# Antibody Fv variants against a thioredoxin-like fold domain-containing protein

The target is a thioredoxin-like fold domain-containing protein from Bacillota.

Target sequence: MKKVLMMIQESCPYCRQALRMMDELKEERPEYKAVEVKIVDENREKALADSLDYWYVPTYFVDGVKVHEGVPTMEKVRKVYEKALN

Starting Fv, numbered sequentially along each chain: VH: EVQLQESGTELVKPGASVKISCKASGYSFIGYTLHWVKQRPEQGLEWIGYINPLWDIAKYNEKFKVKATLTADQSSSTAYMQLNSLTSEDSAVYFCKRGHGTHNLEEYWGQGTTLTVSS VL: DIELTQSPSSLSASLGGKVTITCKASQDIDNVLGWYQHKPGKGPRLLIHYASNLQPGIPSRFRGSGSGRDYSFSISNLEGGDIATYYCLQPFENRTFGGGTKLEIK

Predicted structure:
Amino acid sequence: MKKVLMMIQESCPYCRQALRMMDELKEERPEYKAVEVKIVDENREKALADSLDYWYVPTYFVDGVKVHEGVPTMEKVRKVYEKALN
Amino acid sequence: EVQLQESGTELVKPGASVKISCKASGYSFIGYTLHWVKQRPEQGLEWIGYINPLWDIAKYNEKFKVKATLTADQSSSTAYMQLNSLTSEDSAVYFCKRGHGTHNLEEYWGQGTTLTVSS
Amino acid sequence: DIELTQSPSSLSASLGGKVTITCKASQDIDNVLGWYQHKPGKGPRLLIHYASNLQPGIPSRFRGSGSGRDYSFSISNLEGGDIATYYCLQPFENRTFGGGTKLEIK
Repeated sequence: MKKVLMMIQESCPYCRQALRMMDELKEERPEYKAVEVKIVDENREKALADSLDYWYVPTYFVDGVKVHEGVPTMEKVRKVYEKALN
Repeated sequence: EVQLQESGTELVKPGASVKISCKASGYSFIGYTLHWVKQRPEQGLEWIGYINPLWDIAKYNEKFKVKATLTADQSSSTAYMQLNSLTSEDSAVYFCKRGHGTHNLEEYWGQGTTLTVSS
Repeated sequence: DIELTQSPSSLSASLGGKVTITCKASQDIDNVLGWYQHKPGKGPRLLIHYASNLQPGIPSRFRGSGSGRDYSFSISNLEGGDIATYYCLQPFENRTFGGGTKLEIK
């Protein structure tokens, strides 16, 4: 099981959309519930955020490798879970 | 005003090592990564790596893992790049760059350090 | 590493004209691509981030487009100050640059 880091901002509408997509995906495939996603607000963890290579939230890293940055879709968020399971 | 001041022009012998500096001012040094870029006229730009000064953690382009060592000194707000086992292929201009941060996306670059490895 | 194949390697154009530069990635990079302007004696300057978004203060005659693996950059209404080498950059994974395009204006 690979480690997932999700960078967000609290006020970001796309981040809220991504979180809803994550909930929907876990309902579709319960195996995704085993994937632990560390959710970090870039404004609360500025040093971590500045050390990471991204322009826009939401951004996902799986074992330190970026898998998604920017506007989410169900398929792009599914890819995060699939990368974490494999 | 954010400023990155690099060390001056370096003339070195093949096989030697050199340490290039990048002194930062005008911002919180430990709050941003510092990146290094190699520029050669016919080969363009190459990313060398970056250092996070808060944790003294560096990440490297695989091409440069053996060639370069990145360090930072919080007390002097200075980042360093040591280049080892110099050859003519290391003759280039080397830029330091502050990462853009999460708010305004602005990048800040040093003026460049010209390294000449004389055969 | 993600390779960026940039075309052409050089361009010559007239003042007031338009040029287009392309950048093809070896894999899908989800619009995580920037365009840099580099003039001798200065550090590179980021013009466009996330494939199409202008940096603050950059005029709209600079434009970026594309998705997936295929990206384009154009400059309209060319000015003498646009003489430079232009690079695409992907910071999706392990930052790599395209080979560069030298622009001359006649």

All structures and binding effects described here are computed predictions, not experimental measurements.

## VL G34W

The predicted interface after VL G34W is plausibly far less stable than that of the starting design. VL G34, in CDR-L1, only grazes target W55, and with tryptophan there the complex cannot be modelled reliably. A likely reason is that the site has no room for a large ring. The starting design remains the running best.

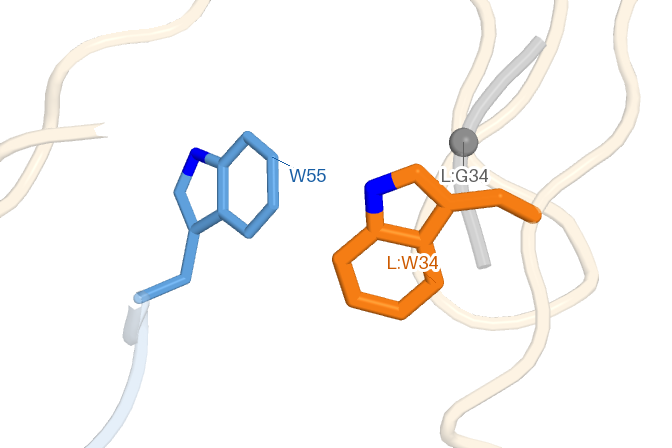
VL G34W beside target W55, with the old residue in gray, the new one in orange and the target in blue. In every panel, a dashed line is a polar contact in that particular model; a bond that most other predictions lack is treated as absent in the text.

## VH E106R

The VH E106R variant's affinity is estimated to be far lower than that of the running best. The CDR-H3 glutamate has no consistent contact with the target, and the variant yields no dependable binding geometry, so contacts do not explain the loss. Reversing the charge may disturb the loop. The glutamate stays.

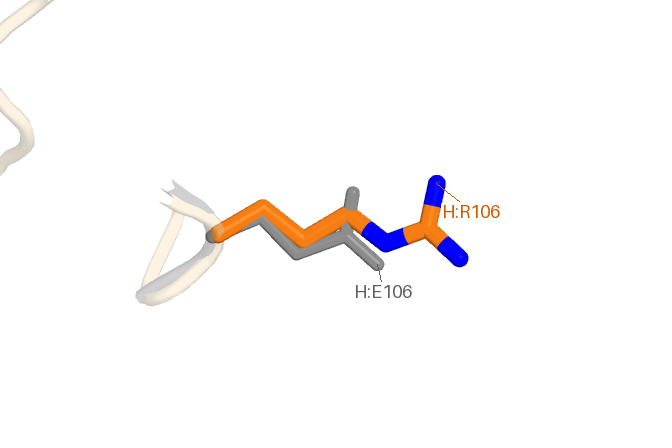
VH E106R laid onto the earlier design's pose, with no target residue near enough to draw.

## VH G101S / VL D30N

In silico, VH G101S / VL D30N should raise affinity for the target. In CDR-L1, VL D30 lies just within reach of target E69 and K76. The asparagine hydrogen-bonds to the backbone of target E69 and V71, and both bonds to and rests against target K76. Nearby, VL D28 gains a salt bridge to that lysine.

Removing a negative charge beside target E69 may let the loop settle closer. VH 101, in CDR-H3, only brushes target D50 before and after, but neither change is tested alone. Both enter the running best.

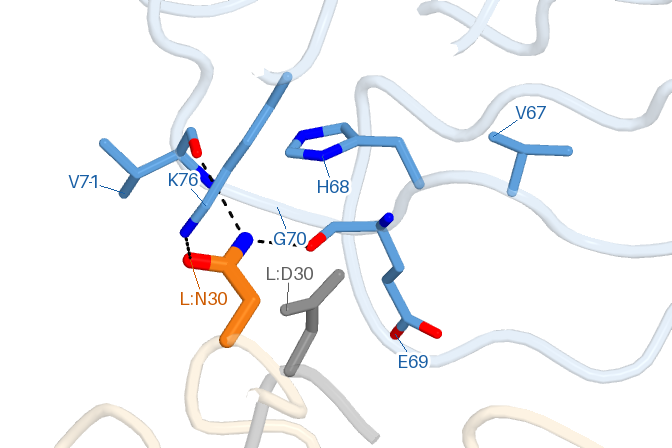
VL D30N with target E69, V71, K76 and their neighbours.

## VH T102F

Predicted affinity class for VH T102F: severely compromised. The CDR-H3 threonine sits against target E42, A49 and Y54, and its backbone hydrogen-bonds to target D50. Phenylalanine keeps the packing but loses that bond. VH H103 also loses its bond to target N43, and VH T33 leaves target S51, suggesting that the ring displaces its surroundings. The change is dropped.

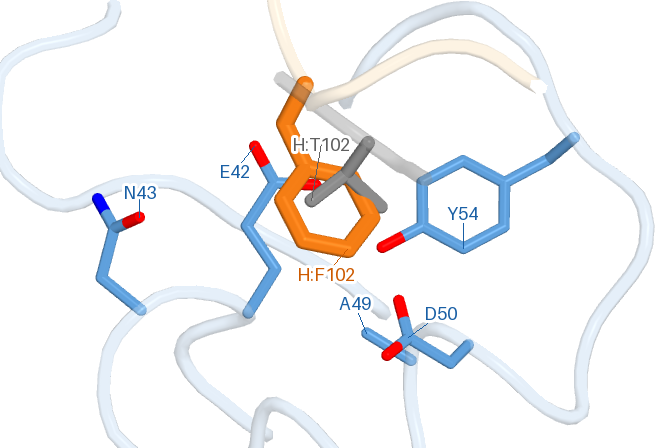
VH T102F among target E42, N43, A49, D50 and Y54.

## VL E93W

In this model, VL E93W appears to leave the Fv worse at binding the target. The CDR-L3 glutamate skims target V65 and K66, whereas tryptophan lies against both. Other contacts appear too, but VL V32 loses its packing with target W55. That loss, or the cost of a hydrophobic ring replacing a charge, may outweigh the gains. The running best is unchanged.

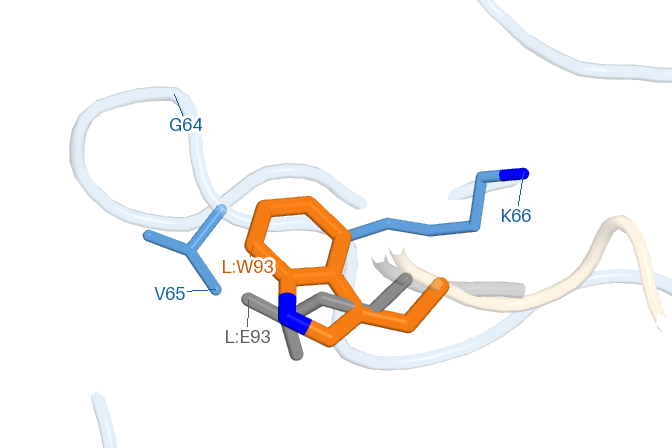
VL E93W beside target G64, V65 and K66.

## VH H100Q

Computed annotation: VH H100Q makes the Fv bind the target better. At this CDR-H3 position, histidine and glutamine both hydrogen-bond to target W55 and pack against it. The gains lie further along the loop: VH S101 meets target D50, VH T102 bonds to the backbone of target W55, and VH H103 reaches target K46. The more flexible glutamine may help these neighbours seat themselves. It is carried forward.

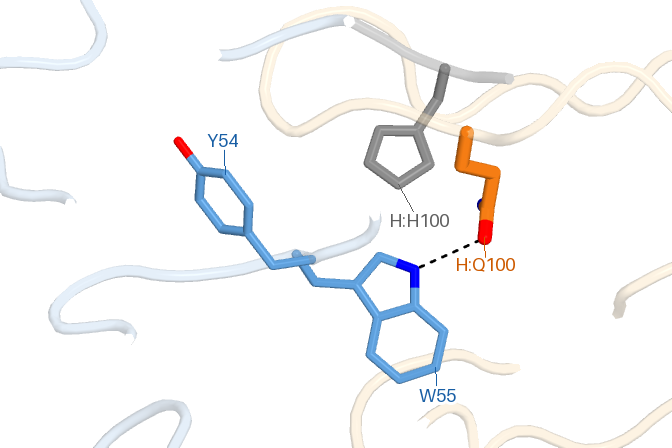
VH H100Q with target Y54 and W55.

## VH G31S/H103T / VL R95Y

The modelled interface after VH G31S/H103T / VL R95Y is plausibly less stable. VH S31, in CDR-H1, gains a backbone-to-backbone hydrogen bond with target S51. However, threonine at VH 103 gives up histidine's bonds to target N43 and the E42 backbone, along with packing against target K46 and D50. In CDR-L3, tyrosine cannot replace the salt bridge from VL R95 to target D53. Either loss could account for the result, and none of the changes is kept.

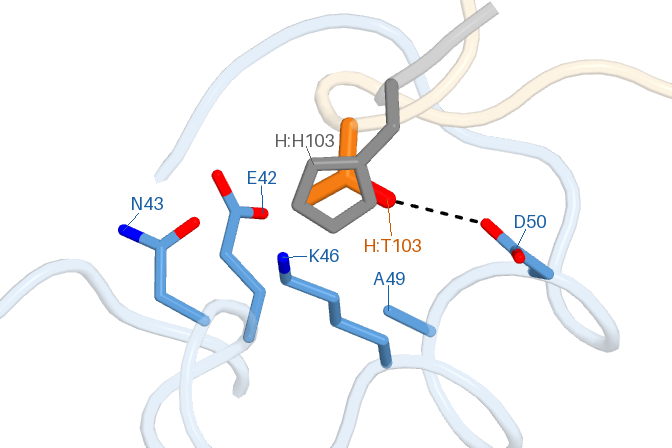
VH H103T among target E42, N43, K46, A49 and D50.

## VH N52T

The VH N52T variant's affinity is estimated to be close to that of the running best. Both small polar side chains make only marginal contact with target S51 from CDR-H2, which probably leaves little to gain or lose. The asparagine stays.

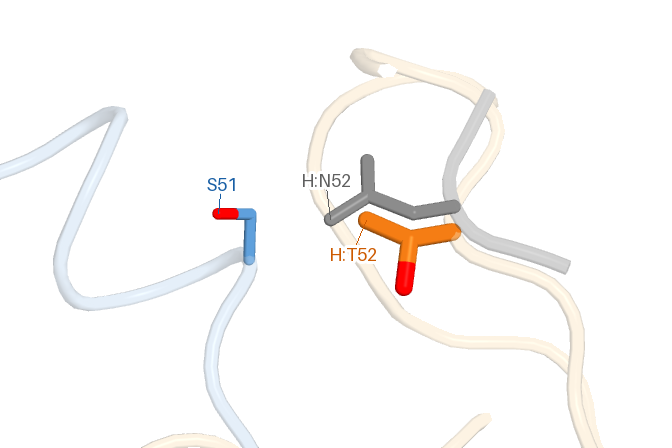
VH N52T next to target S51.

## VL P91K

In silico, VL P91K should increase affinity. The lysine, in CDR-L3, retains proline's packing against target W55 and its backbone hydrogen bond to target K66, and adds a salt bridge to target D53. That pairing seems to outweigh the nearby positive charge of target K66. Elsewhere, VH N52 bonds to the backbone of target S51, and VL E93 trades contact with target V65 for a salt bridge to target K83. This variant becomes the running best.

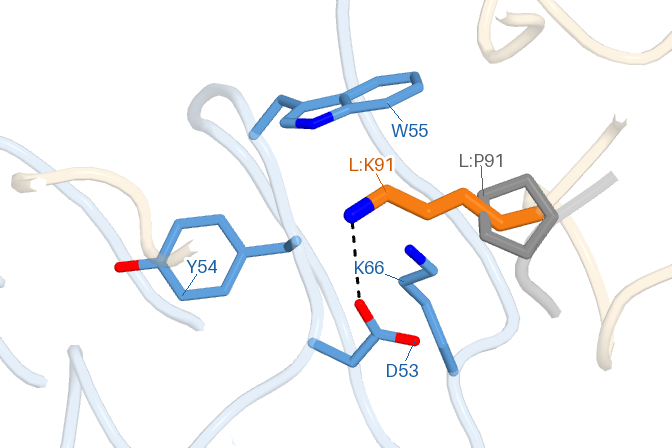
VL P91K with target D53, Y54, W55 and K66.

## VH Y32H/L54R/H103L

Predicted affinity class for VH Y32H/L54R/H103L: compromised. VH H32 in CDR-H1 settles against target D50, and VH R54 in CDR-H2 against target L48 and S51, where the old residues hardly reach the target. Leucine at VH 103 still touches target E42 and K46, but cannot make histidine's hydrogen bonds to target E42, N43 and D50. Losing this polar network is the likeliest cause, although it is not isolated. The variant is set aside.

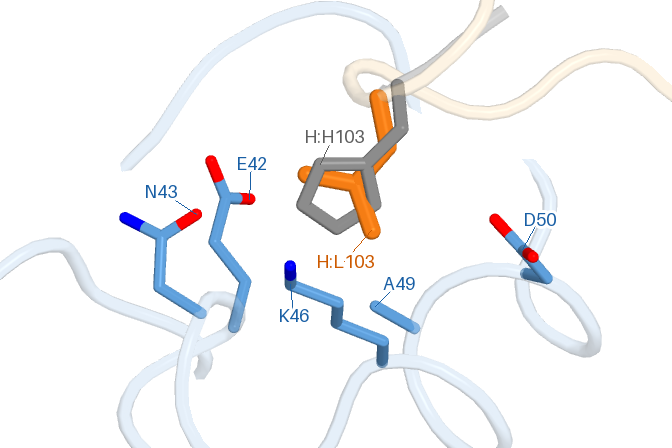
VH H103L among target E42, N43, K46, A49 and D50.

## VL Y50N

In this model, VL Y50N appears to make the Fv a weaker binder. The CDR-L2 tyrosine lies against both target W55 and Y56, while the smaller asparagine reaches only the latter. This aromatic pair probably favors a broad ring as its partner. Tyrosine is retained.

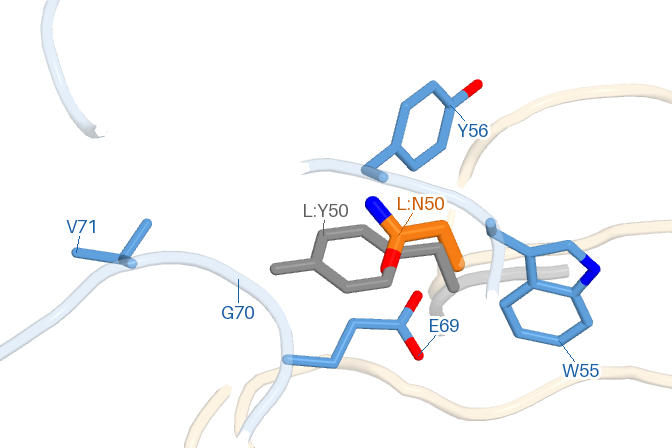
VL Y50N with target W55, Y56 and the E69 to V71 stretch.

## VL D28L/Y50V

Computed annotation: VL D28L/Y50V makes the Fv bind the target much worse. Leucine in CDR-L1 removes the salt bridge to target K76 and finds no lasting contact of its own. Valine still touches target W55 and Y56, though it offers no aromatic face. VH T102 also loses a hydrogen bond to target E42. Both changes may contribute, and neither is kept.

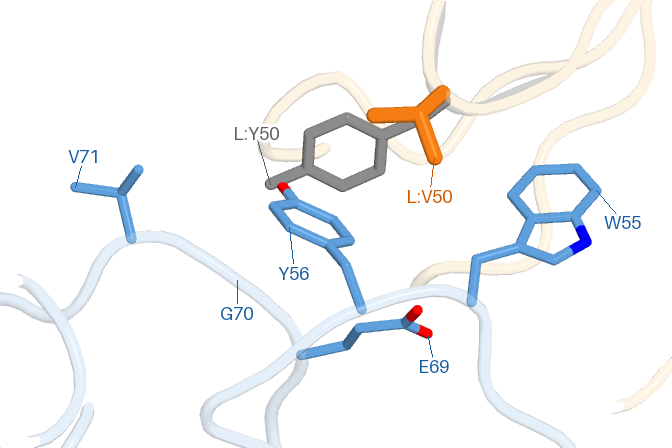
VL Y50V with target W55, Y56 and the E69 to V71 stretch.

## VL N30P/H49M

The predicted interface after VL N30P/H49M is plausibly much less stable. Proline lacks the side-chain amide of VL N30, and the bonds to target E69, V71 and K76 give way to contact with target Y56. At framework position VL 49, methionine stays against target W55 but loses histidine's packing and hydrogen bond with target Y56. Lost polar contacts at either site may be responsible. The running best stands.

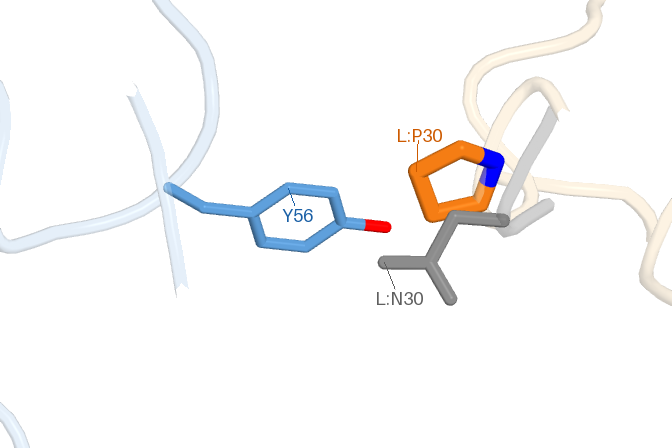
VL N30P near target Y56, with the old binder laid onto the new pose.

## VH L54I / VL D28F/Y50Q

The VH L54I / VL D28F/Y50Q variant's affinity is estimated to be far below that of the running best. VH I54 loses leucine's faint contact with target S51, and VL F28 forfeits the salt bridge to target K76. VL Q50 still meets target W55 and Y56, and its backbone bonds to the latter. As with VL D28L/Y50V, an acid and an aromatic ring disappear together, which suggests a shared cause without separating their roles. The changes are discarded.

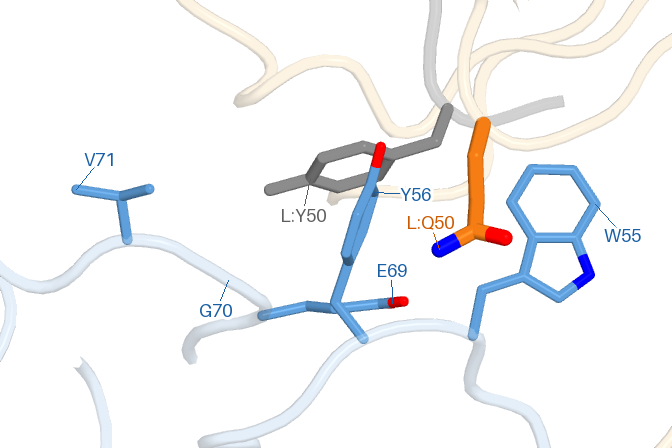
VL Y50Q with target W55, Y56 and the E69 to V71 stretch.

## VH L54R/W55F / VL F92Y

In silico, VH L54R/W55F / VL F92Y should strengthen binding. In CDR-H2, VH R54 extends along target L48 and S51, and VH F55 adds target L52 to tryptophan's contact with target L48. In CDR-L3, VL Y92 keeps phenylalanine's packing against target H68, hydrogen-bonds to it, presumably through the new hydroxyl, and reaches target E69.

VH L54R also appears in the weaker VH Y32H/L54R/H103L variant, so it does not guarantee a predicted gain. No single change can take the credit, and all three are carried forward.

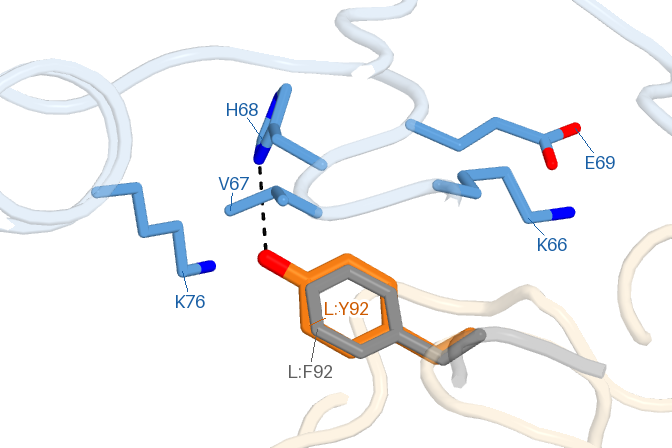
VL F92Y with target K66, V67, H68, E69 and K76.

## VH L54R/W55F/H100Q/G101S / VL D30N/P91K/F92Y

Together, these retained changes give the best design overall, which is predicted to bind far better than the starting Fv.

Final Fv: VH: EVQLQESGTELVKPGASVKISCKASGYSFIGYTLHWVKQRPEQGLEWIGYINPRFDIAKYNEKFKVKATLTADQSSSTAYMQLNSLTSEDSAVYFCKRGQSTHNLEEYWGQGTTLTVSS VL: DIELTQSPSSLSASLGGKVTITCKASQDINNVLGWYQHKPGKGPRLLIHYASNLQPGIPSRFRGSGSGRDYSFSISNLEGGDIATYYCLQKYENRTFGGGTKLEIK

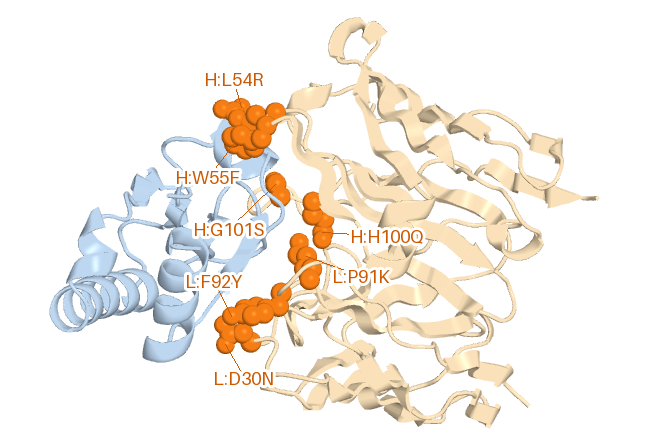
The whole final complex, with the target in pale blue, the binder in pale orange and the side chains that differ from the start as orange spheres.

## What this target wants from a binder

The predictions favor enclosing target W55 and Y56 with side chains that combine packing with polar groups: VL Y50, VL H49 and VH Q100. In CDR-H3 they favor compact VH T102 and hydrogen-bonding VH H103, facing target E42, N43 and D50.

They also favor matched charges, with VL K91 and R95 at target D53 and VL D28 at target K76, plus neutral VL N30 beside target E69. VL Y92 at target H68 and VH R54 and F55 at target L48 extend the interface. Of these preferences, only those at VH 100, VH 102, VL 50 and VL 91 rest on single changes.

The predictions argue against large rings at VL 34, VL 93 and VH 102, charge reversal at VH 106, and losing the ring at VL 50. Extra packing generally does not appear to repay breaking up a hydrogen-bond network on this surface.